Client: A loop of my target, a KTSC domain-containing protein from Comamonadaceae, displays a tyrosine with another right beside it. How does my nanobody meet it?
Target sequence: MHYDKSLHRDHVKSEAVRSIGYDEREWVLQVRFNNGKLYNYFRVPPHEFHALRGAESIGAYLNREIKPYYEYEEAETEASGG
Starting nanobody: QVQLQESGGGLVQAGGSLRLSCAASGNTSGIYNMGWYRQAPGKERELVAGIFSSGRTHYADSVKGRFTISRDNAKNTVYLQMNSLKPEDTAVYYCAVAVDRGSLKASGIRYWGQGTQVTVSS

In silico complex, binder last:
Amino acid sequence: MHYDKSLHRDHVKSEAVRSIGYDEREWVLQVRFNNGKLYNYFRVPPHEFHALRGAESIGAYLNREIKPYYEYEEAETEASGG
Amino acid sequence: QVQLQESGGGLVQAGGSLRLSCAASGNTSGIYNMGWYRQAPGKERELVAGIFSSGRTHYADSVKGRFTISRDNAKNTVYLQMNSLKPEDTAVYYCAVAVDRGSLKASGIRYWGQGTQVTVSS
Repeated sequence: MHYDKSLHRDHVKSEAVRSIGYDEREWVLQVRFNNGKLYNYFRVPPHEFHALRGAESIGAYLNREIKPYYEYEEAETEASGG
Repeated sequence: QVQLQESGGGLVQAGGSLRLSCAASGNTSGIYNMGWYRQAPGKERELVAGIFSSGRTHYADSVKGRFTISRDNAKNTVYLQMNSLKPEDTAVYYCAVAVDRGSLKASGIRYWGQGTQVTVSS
């Protein structure tokens, strides 16, 4: 899987996650971590993104509900923020 | 229209090994990800191991280091090598496949195998 777009991402309050964005047409969740790494998670349906965004702990939700079940790949680090 | 057939289950002593196989047939062209799940009596079905189209694997914490998932794309078959088996591994094991926009989340799985029983005696 490959995804070259840099999405608009909203900053979140989390120990691990800086910002999250979502491409509703392609079903790609894009996550910027506080260590600067950028990840794309593939085939993530809209309801899963909304659940992640509304979670009490975005980092915990990502590890428990996203990473085990969805294909993902580290994206190239980009200069533009967030 | 995918059919899944598990095999390789059985009764084994604690510390033993089993290898599960699951062959997919029918319209297999859209299969991206494959997974092994298990369900013990009175418990929900849980993902044990998943293998993604990239080759990446994921394992439940309870089986890491003991179980290995692999796939043979030419045969549309997924395997689960289970080593160092424990009584807690006793369950019906199911394979499943994710197609199109599906994921390995159990709630979104359309195609399940019939299951194969694994019983680990102490």

Consultant: All the structures and outcomes here are computed, and none is measured. With each chain numbered sequentially, that residue is the target's Tyr69, touched by the nanobody's framework Leu47, CDR2 Phe52, and CDR3 Leu104 and Lys105.

Client: Changes are all in the nanobody. What about arginine 56 to aspartate with arginine 101 to alanine?

Consultant: Predicted binding is greatly reduced, with no reliable placement. Arg56 in CDR2 hydrogen-bonds to the target's Tyr72 and the backbone of Lys67 and Tyr70; Arg101 in CDR3 reaches the target's Arg25 backbone and Trp27. The short replacements probably cannot span those gaps.

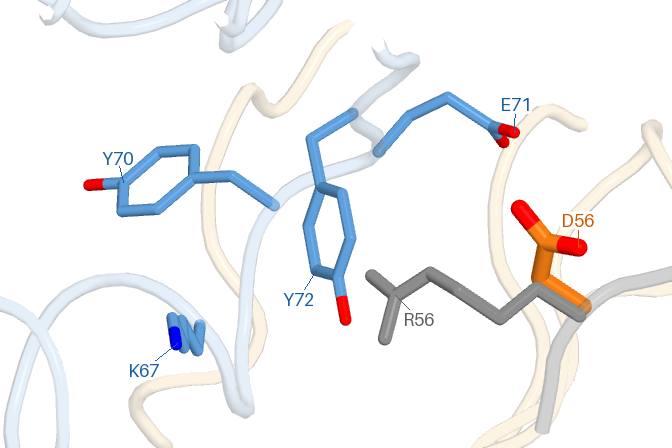
Arginine 56 to aspartate, overlaid on the earlier pose near target Lys67, Tyr70 and Tyr72, with the old side chain gray, the new orange and target residues blue. In every panel, a dashed line is a polar contact in that particular model; the text goes by what most predictions agree on, which may be fewer bonds.

Client: Tyrosine 32 to isoleucine, phenylalanine 52 to tryptophan and glycine 102 to leucine?

Consultant: The calculation strongly disfavors this variant and leaves its position uncertain. Originally, Tyr32 in CDR1 rests against the target's Arg43, which Gly102 in CDR3 grazes, while Phe52 lies across Tyr69, Tyr70 and Glu71. Added bulk may crowd this surface.

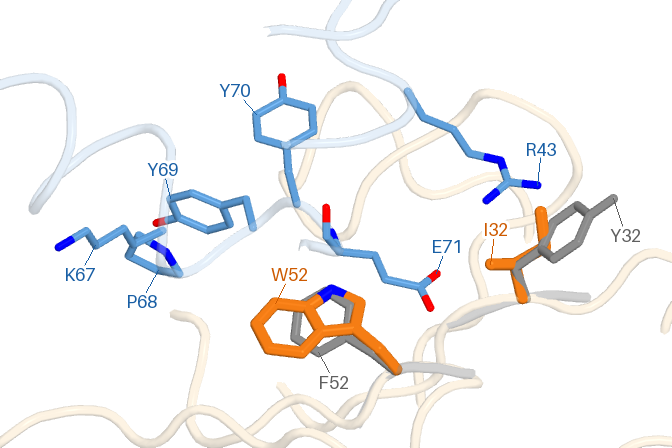
Phenylalanine 52 to tryptophan and tyrosine 32 to isoleucine, near target Arg43 and Tyr69 to Glu71.

Client: Phenylalanine 52 to glutamine, serine 54 to tyrosine and leucine 104 to isoleucine?

Consultant: It ranks far lower, without a dependable pose. CDR2 gives up its ring and Ser54's small hydrogen-bond donor to the target's Glu71. Leu104 pairs backbone to backbone with the target's Tyr69, and isoleucine's earlier branching might fit poorly there.

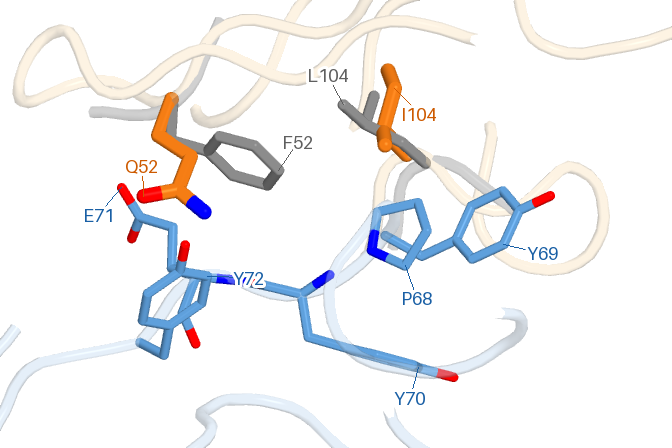
Phenylalanine 52 to glutamine and leucine 104 to isoleucine, beside target Pro68 to Tyr72.

Client: Serine 53 to aspartate, glycine 102 to serine and leucine 104 to tyrosine?

Consultant: These are predicted to diminish binding sharply, and no clear arrangement emerges. Ser53 in CDR2 hydrogen-bonds to the target's Glu71, which aspartate would probably repel, though either CDR3 change could also be responsible.

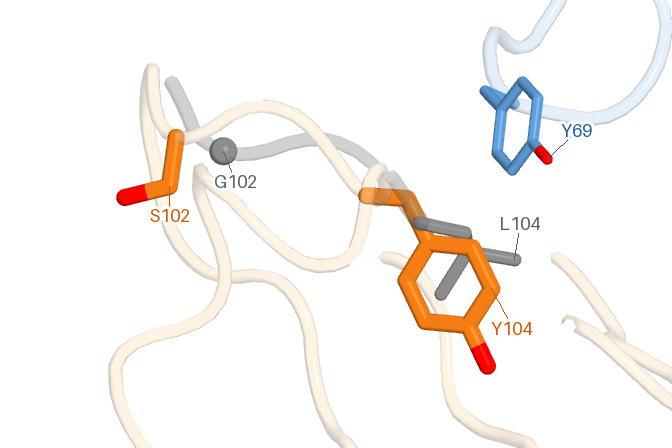
Leucine 104 to tyrosine and glycine 102 to serine, with target Tyr69.

Client: Tyrosine 32 to threonine, phenylalanine 52 to isoleucine and aspartate 100 to proline?

Consultant: Predicted binding falls steeply, and the docking is unresolved. Both rings go, while proline may restrict CDR3 where Asp100's backbone hydrogen-bonds to the target's Arg43.

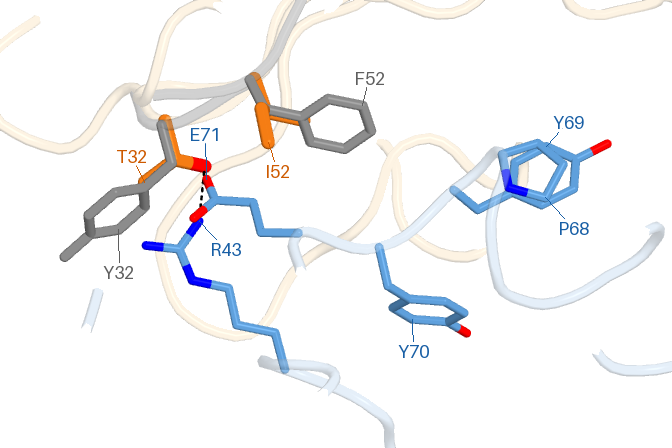
Phenylalanine 52 to isoleucine and tyrosine 32 to threonine, near target Arg43 and Tyr69 to Glu71.

Client: Phenylalanine 52 to isoleucine, serine 54 to glycine and glycine 102 to serine?

Consultant: This variant is predicted to bind far more weakly, with no trustworthy pose. Losing both Phe52's flat face and Ser54's hydroxyl plausibly loosens the hold around the target's Glu71.

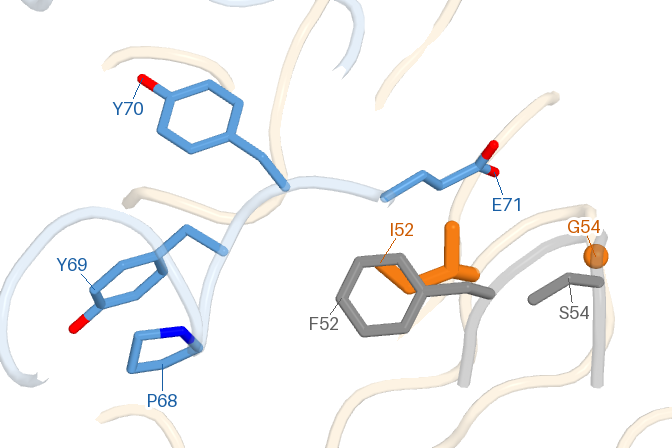
Phenylalanine 52 to isoleucine and serine 54 to glycine, beside target Pro68 to Glu71.

Client: Serine 53 to arginine, serine 103 to leucine and lysine 105 to isoleucine?

Consultant: They are heavily disfavored by the calculation, which cannot settle on a placement. Isoleucine cannot keep Lys105's salt bridges to the target's helical Glu48 and Glu65. The serines, against the target's Glu71 and Tyr70 respectively, may also lack room to grow.

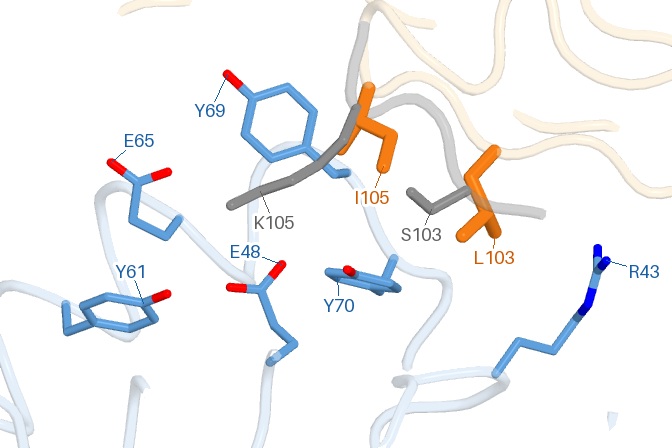
Lysine 105 to isoleucine and serine 103 to leucine, near target Glu48, Glu65 and Tyr70.

Client: Tyrosine 32 to aspartate with phenylalanine 52 to arginine?

Consultant: The pair ranks much lower, its binding mode undetermined. The new charges look complementary to the target's Arg43 and Glu71, but burying charge costs hydration, and ring packing may suit these spots better.

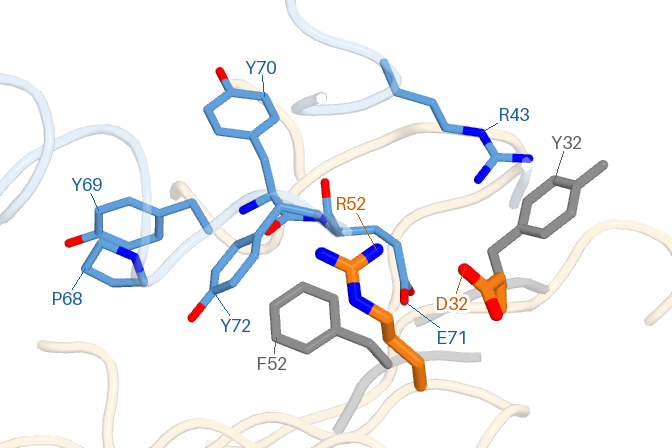
Phenylalanine 52 to arginine and tyrosine 32 to aspartate, overlaid on the earlier pose near target Arg43 and Glu71.

Client: Phenylalanine 52 to isoleucine, arginine 101 to serine and leucine 104 to phenylalanine?

Consultant: Predicted binding is much reduced. Ile52 keeps the target's Glu71 but loses Tyr69 and Tyr70. Ser101 touches Pro45 instead of Arg25 and Trp27, and Phe104 meets Tyr69 without the backbone pairing. The nanobody's Arg56 and His58 also lose contacts, and new backbone bonds from Val99 and Gly102 to the target's Arg43 apparently cannot compensate.

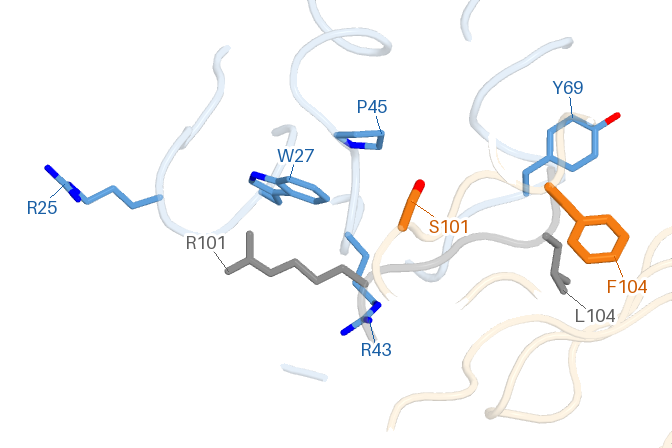
Arginine 101 to serine and leucine 104 to phenylalanine, among target Arg25, Trp27, Pro45 and Tyr69.

Client: Tyrosine 32 to arginine, leucine 104 to tyrosine and lysine 105 to methionine?

Consultant: The calculation disfavors them by a wide margin and finds no convincing fit. Methionine resembles lysine in length but offers the target's Glu48 and Glu65 no charge, while Arg32 might repel the target's Arg43.

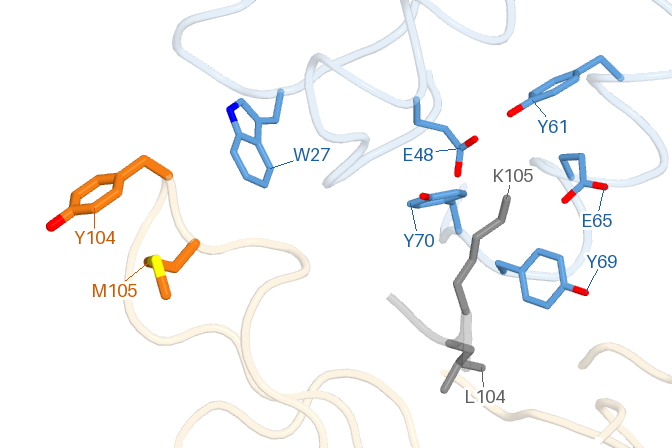
Lysine 105 to methionine and leucine 104 to tyrosine, overlaid on the earlier pose near target Glu48, Glu65 and Tyr69.

Client: Tyrosine 32 to glutamine with lysine 105 to arginine?

Consultant: Predicted binding is improved, and this becomes the working design. Arg105 keeps the salt bridges and Tyr69 contact, adding the target's Tyr70 and a hydrogen bond to Glu65's backbone. Gln32 leaves the target's Arg43 and only brushes Met1, and the nanobody's Arg56, Asp100 and Arg101 lose hydrogen bonds. Arginine's broad charged tip is the likelier benefit, though it is not isolated.

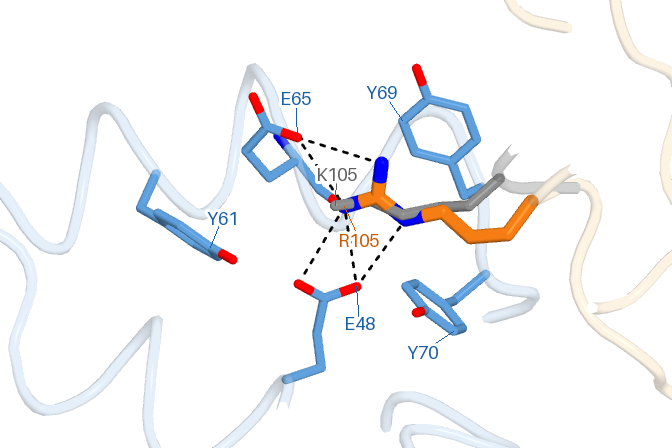
Lysine 105 to arginine, among target Glu48, Glu65, Tyr69 and Tyr70.

Client: On that design, glutamine 32 to tyrosine, arginine 56 to lysine and serine 103 to threonine?

Consultant: Together they are predicted to boost binding, so all join the working design. The restored Tyr32 lies against the target's Met1 and Glu71, hydrogen-bonding to the latter. Lys56 stays against Tyr72 but drops arginine's bonds to the target backbone, and Thr103 keeps Tyr70. Phe52 gains the target's Tyr72, and Arg105 a hydrogen bond to Tyr70. The gain may be shared among them.

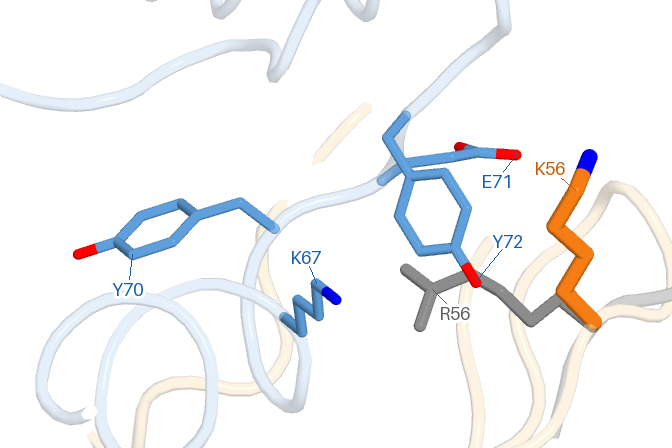
Arginine 56 to lysine, near target Lys67, Tyr70 and Tyr72.

Client: Threonine 28 to isoleucine with histidine 58 to tyrosine?

Consultant: This ranks lower than the working design. Position 28 in CDR1 has no lasting target contact either way, and Tyr58 in CDR2 rests on the target's Pro68 as histidine does. The nanobody's Arg101 now approaches the target's Arg43, so repulsion may contribute.

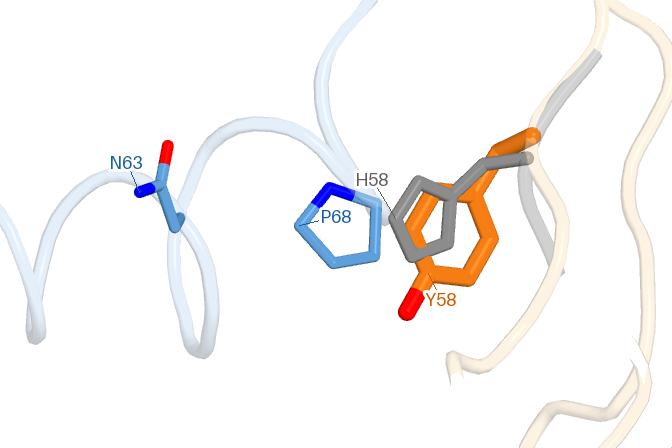
Histidine 58 to tyrosine, near target Asn63 and Pro68.

Client: Serine 53 to aspartate with arginine 105 to glycine?

Consultant: A large loss of binding is predicted, with no credible pose. Glycine removes the side chain linking the target's Glu48, Glu65, Tyr69 and Tyr70, while aspartate swaps a hydrogen bond to Glu71 for probable repulsion.

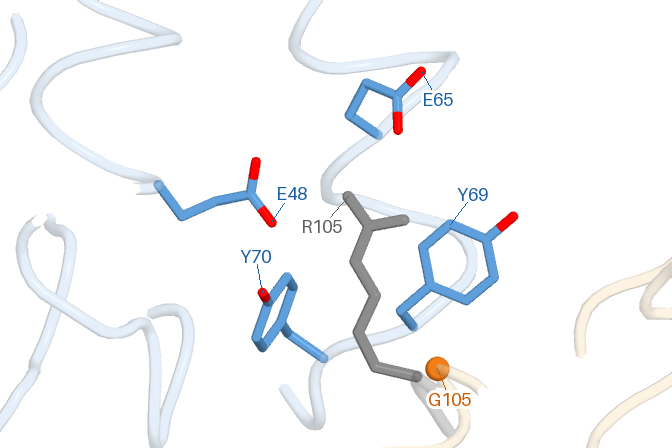
Arginine 105 to glycine, among target Glu48, Glu65, Tyr69 and Tyr70.

Client: Tyrosine 32 to serine with leucine 104 to phenylalanine?

Consultant: The variant is predicted to bind much more weakly. Ser32 loses the target's Met1 and Glu71. Phe104 retains both packing and backbone pairing with Tyr69, yet Arg105 loses the target's Tyr70 and Leu47 loses Pro68, perhaps because the ring displaces its neighbors. A new salt bridge from Arg101 to the target's Glu71 seems insufficient.

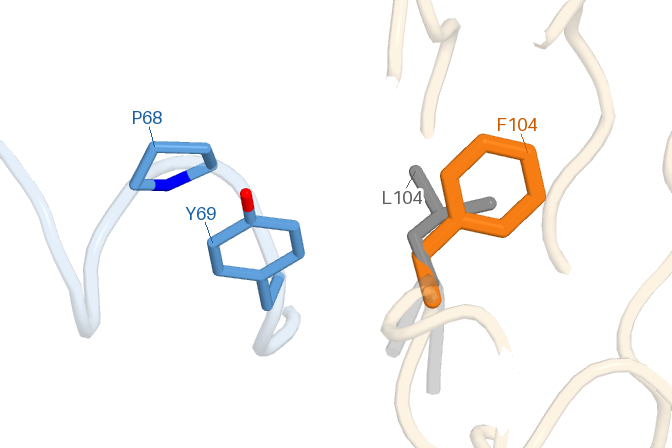
Leucine 104 to phenylalanine, beside target Pro68 and Tyr69.

Client: Threonine 28 to isoleucine, asparagine 33 to tyrosine and histidine 58 to tyrosine?

Consultant: The calculation favors this variant, and all its changes enter the working design. Tyr58 keeps the target's Pro68, but neither Ile28 nor Tyr33 makes steady contact, whereas Asn33 in CDR1 grazes Glu71. The pose shifts: Tyr32 moves from the target's Glu71 to Arg43, Ser54 bonds to Glu71, Lys56 bonds to Tyr72's backbone, and Leu47 leaves Pro68. Without Tyr33 the other changes rank lower, so it makes the difference here, presumably indirectly.

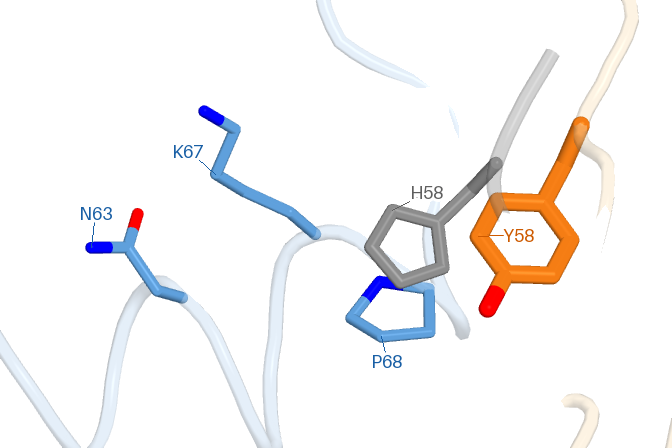
Histidine 58 to tyrosine, near target Asn63, Lys67 and Pro68.

Client: Which design is best overall?

Consultant: That one, which ranks far higher than the start and has a confidently predicted interface. It carries Ile28, Tyr33, Lys56, Tyr58, Thr103 and Arg105.
Final sequence: QVQLQESGGGLVQAGGSLRLSCAASGNISGIYYMGWYRQAPGKERELVAGIFSSGKTYYADSVKGRFTISRDNAKNTVYLQMNSLKPEDTAVYYCAVAVDRGTLRASGIRYWGQGTQVTVSS

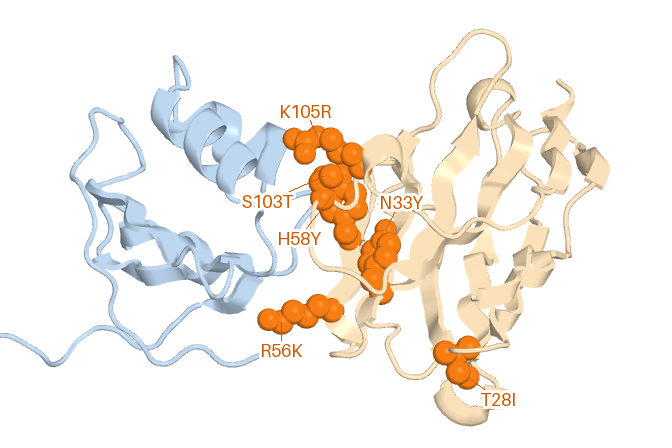
The final complex, with the target pale blue, the nanobody pale orange and side chains differing from the start as orange spheres.

Client: So what does this target want?

Consultant: The predictions favor a positive side chain at nanobody position 105, arginine in the best design, bridging the target's Glu48 and Glu65. Beside it, they favor Leu104 pairing with the target's Tyr69, a small residue at 103 against Tyr70, and Gly102 bonding to Arg43's backbone. Arg101 supplies the reach to Arg25 and Trp27.

In CDR2, they favor Phe52 and small hydroxyl side chains near the target's Glu71, a long positive residue at 56 by Tyr72 and Glu73, and a ring at 58 on Pro68. In CDR1, Tyr32 covers the target's Arg43, with Tyr33 apparently helping indirectly.

The predictions argue against removing the charge at 105, replacing Phe52 or Gly102, putting a ring at 104, or adding aspartate at 53 or 56. Those changes always come with others, so each warning is an inference.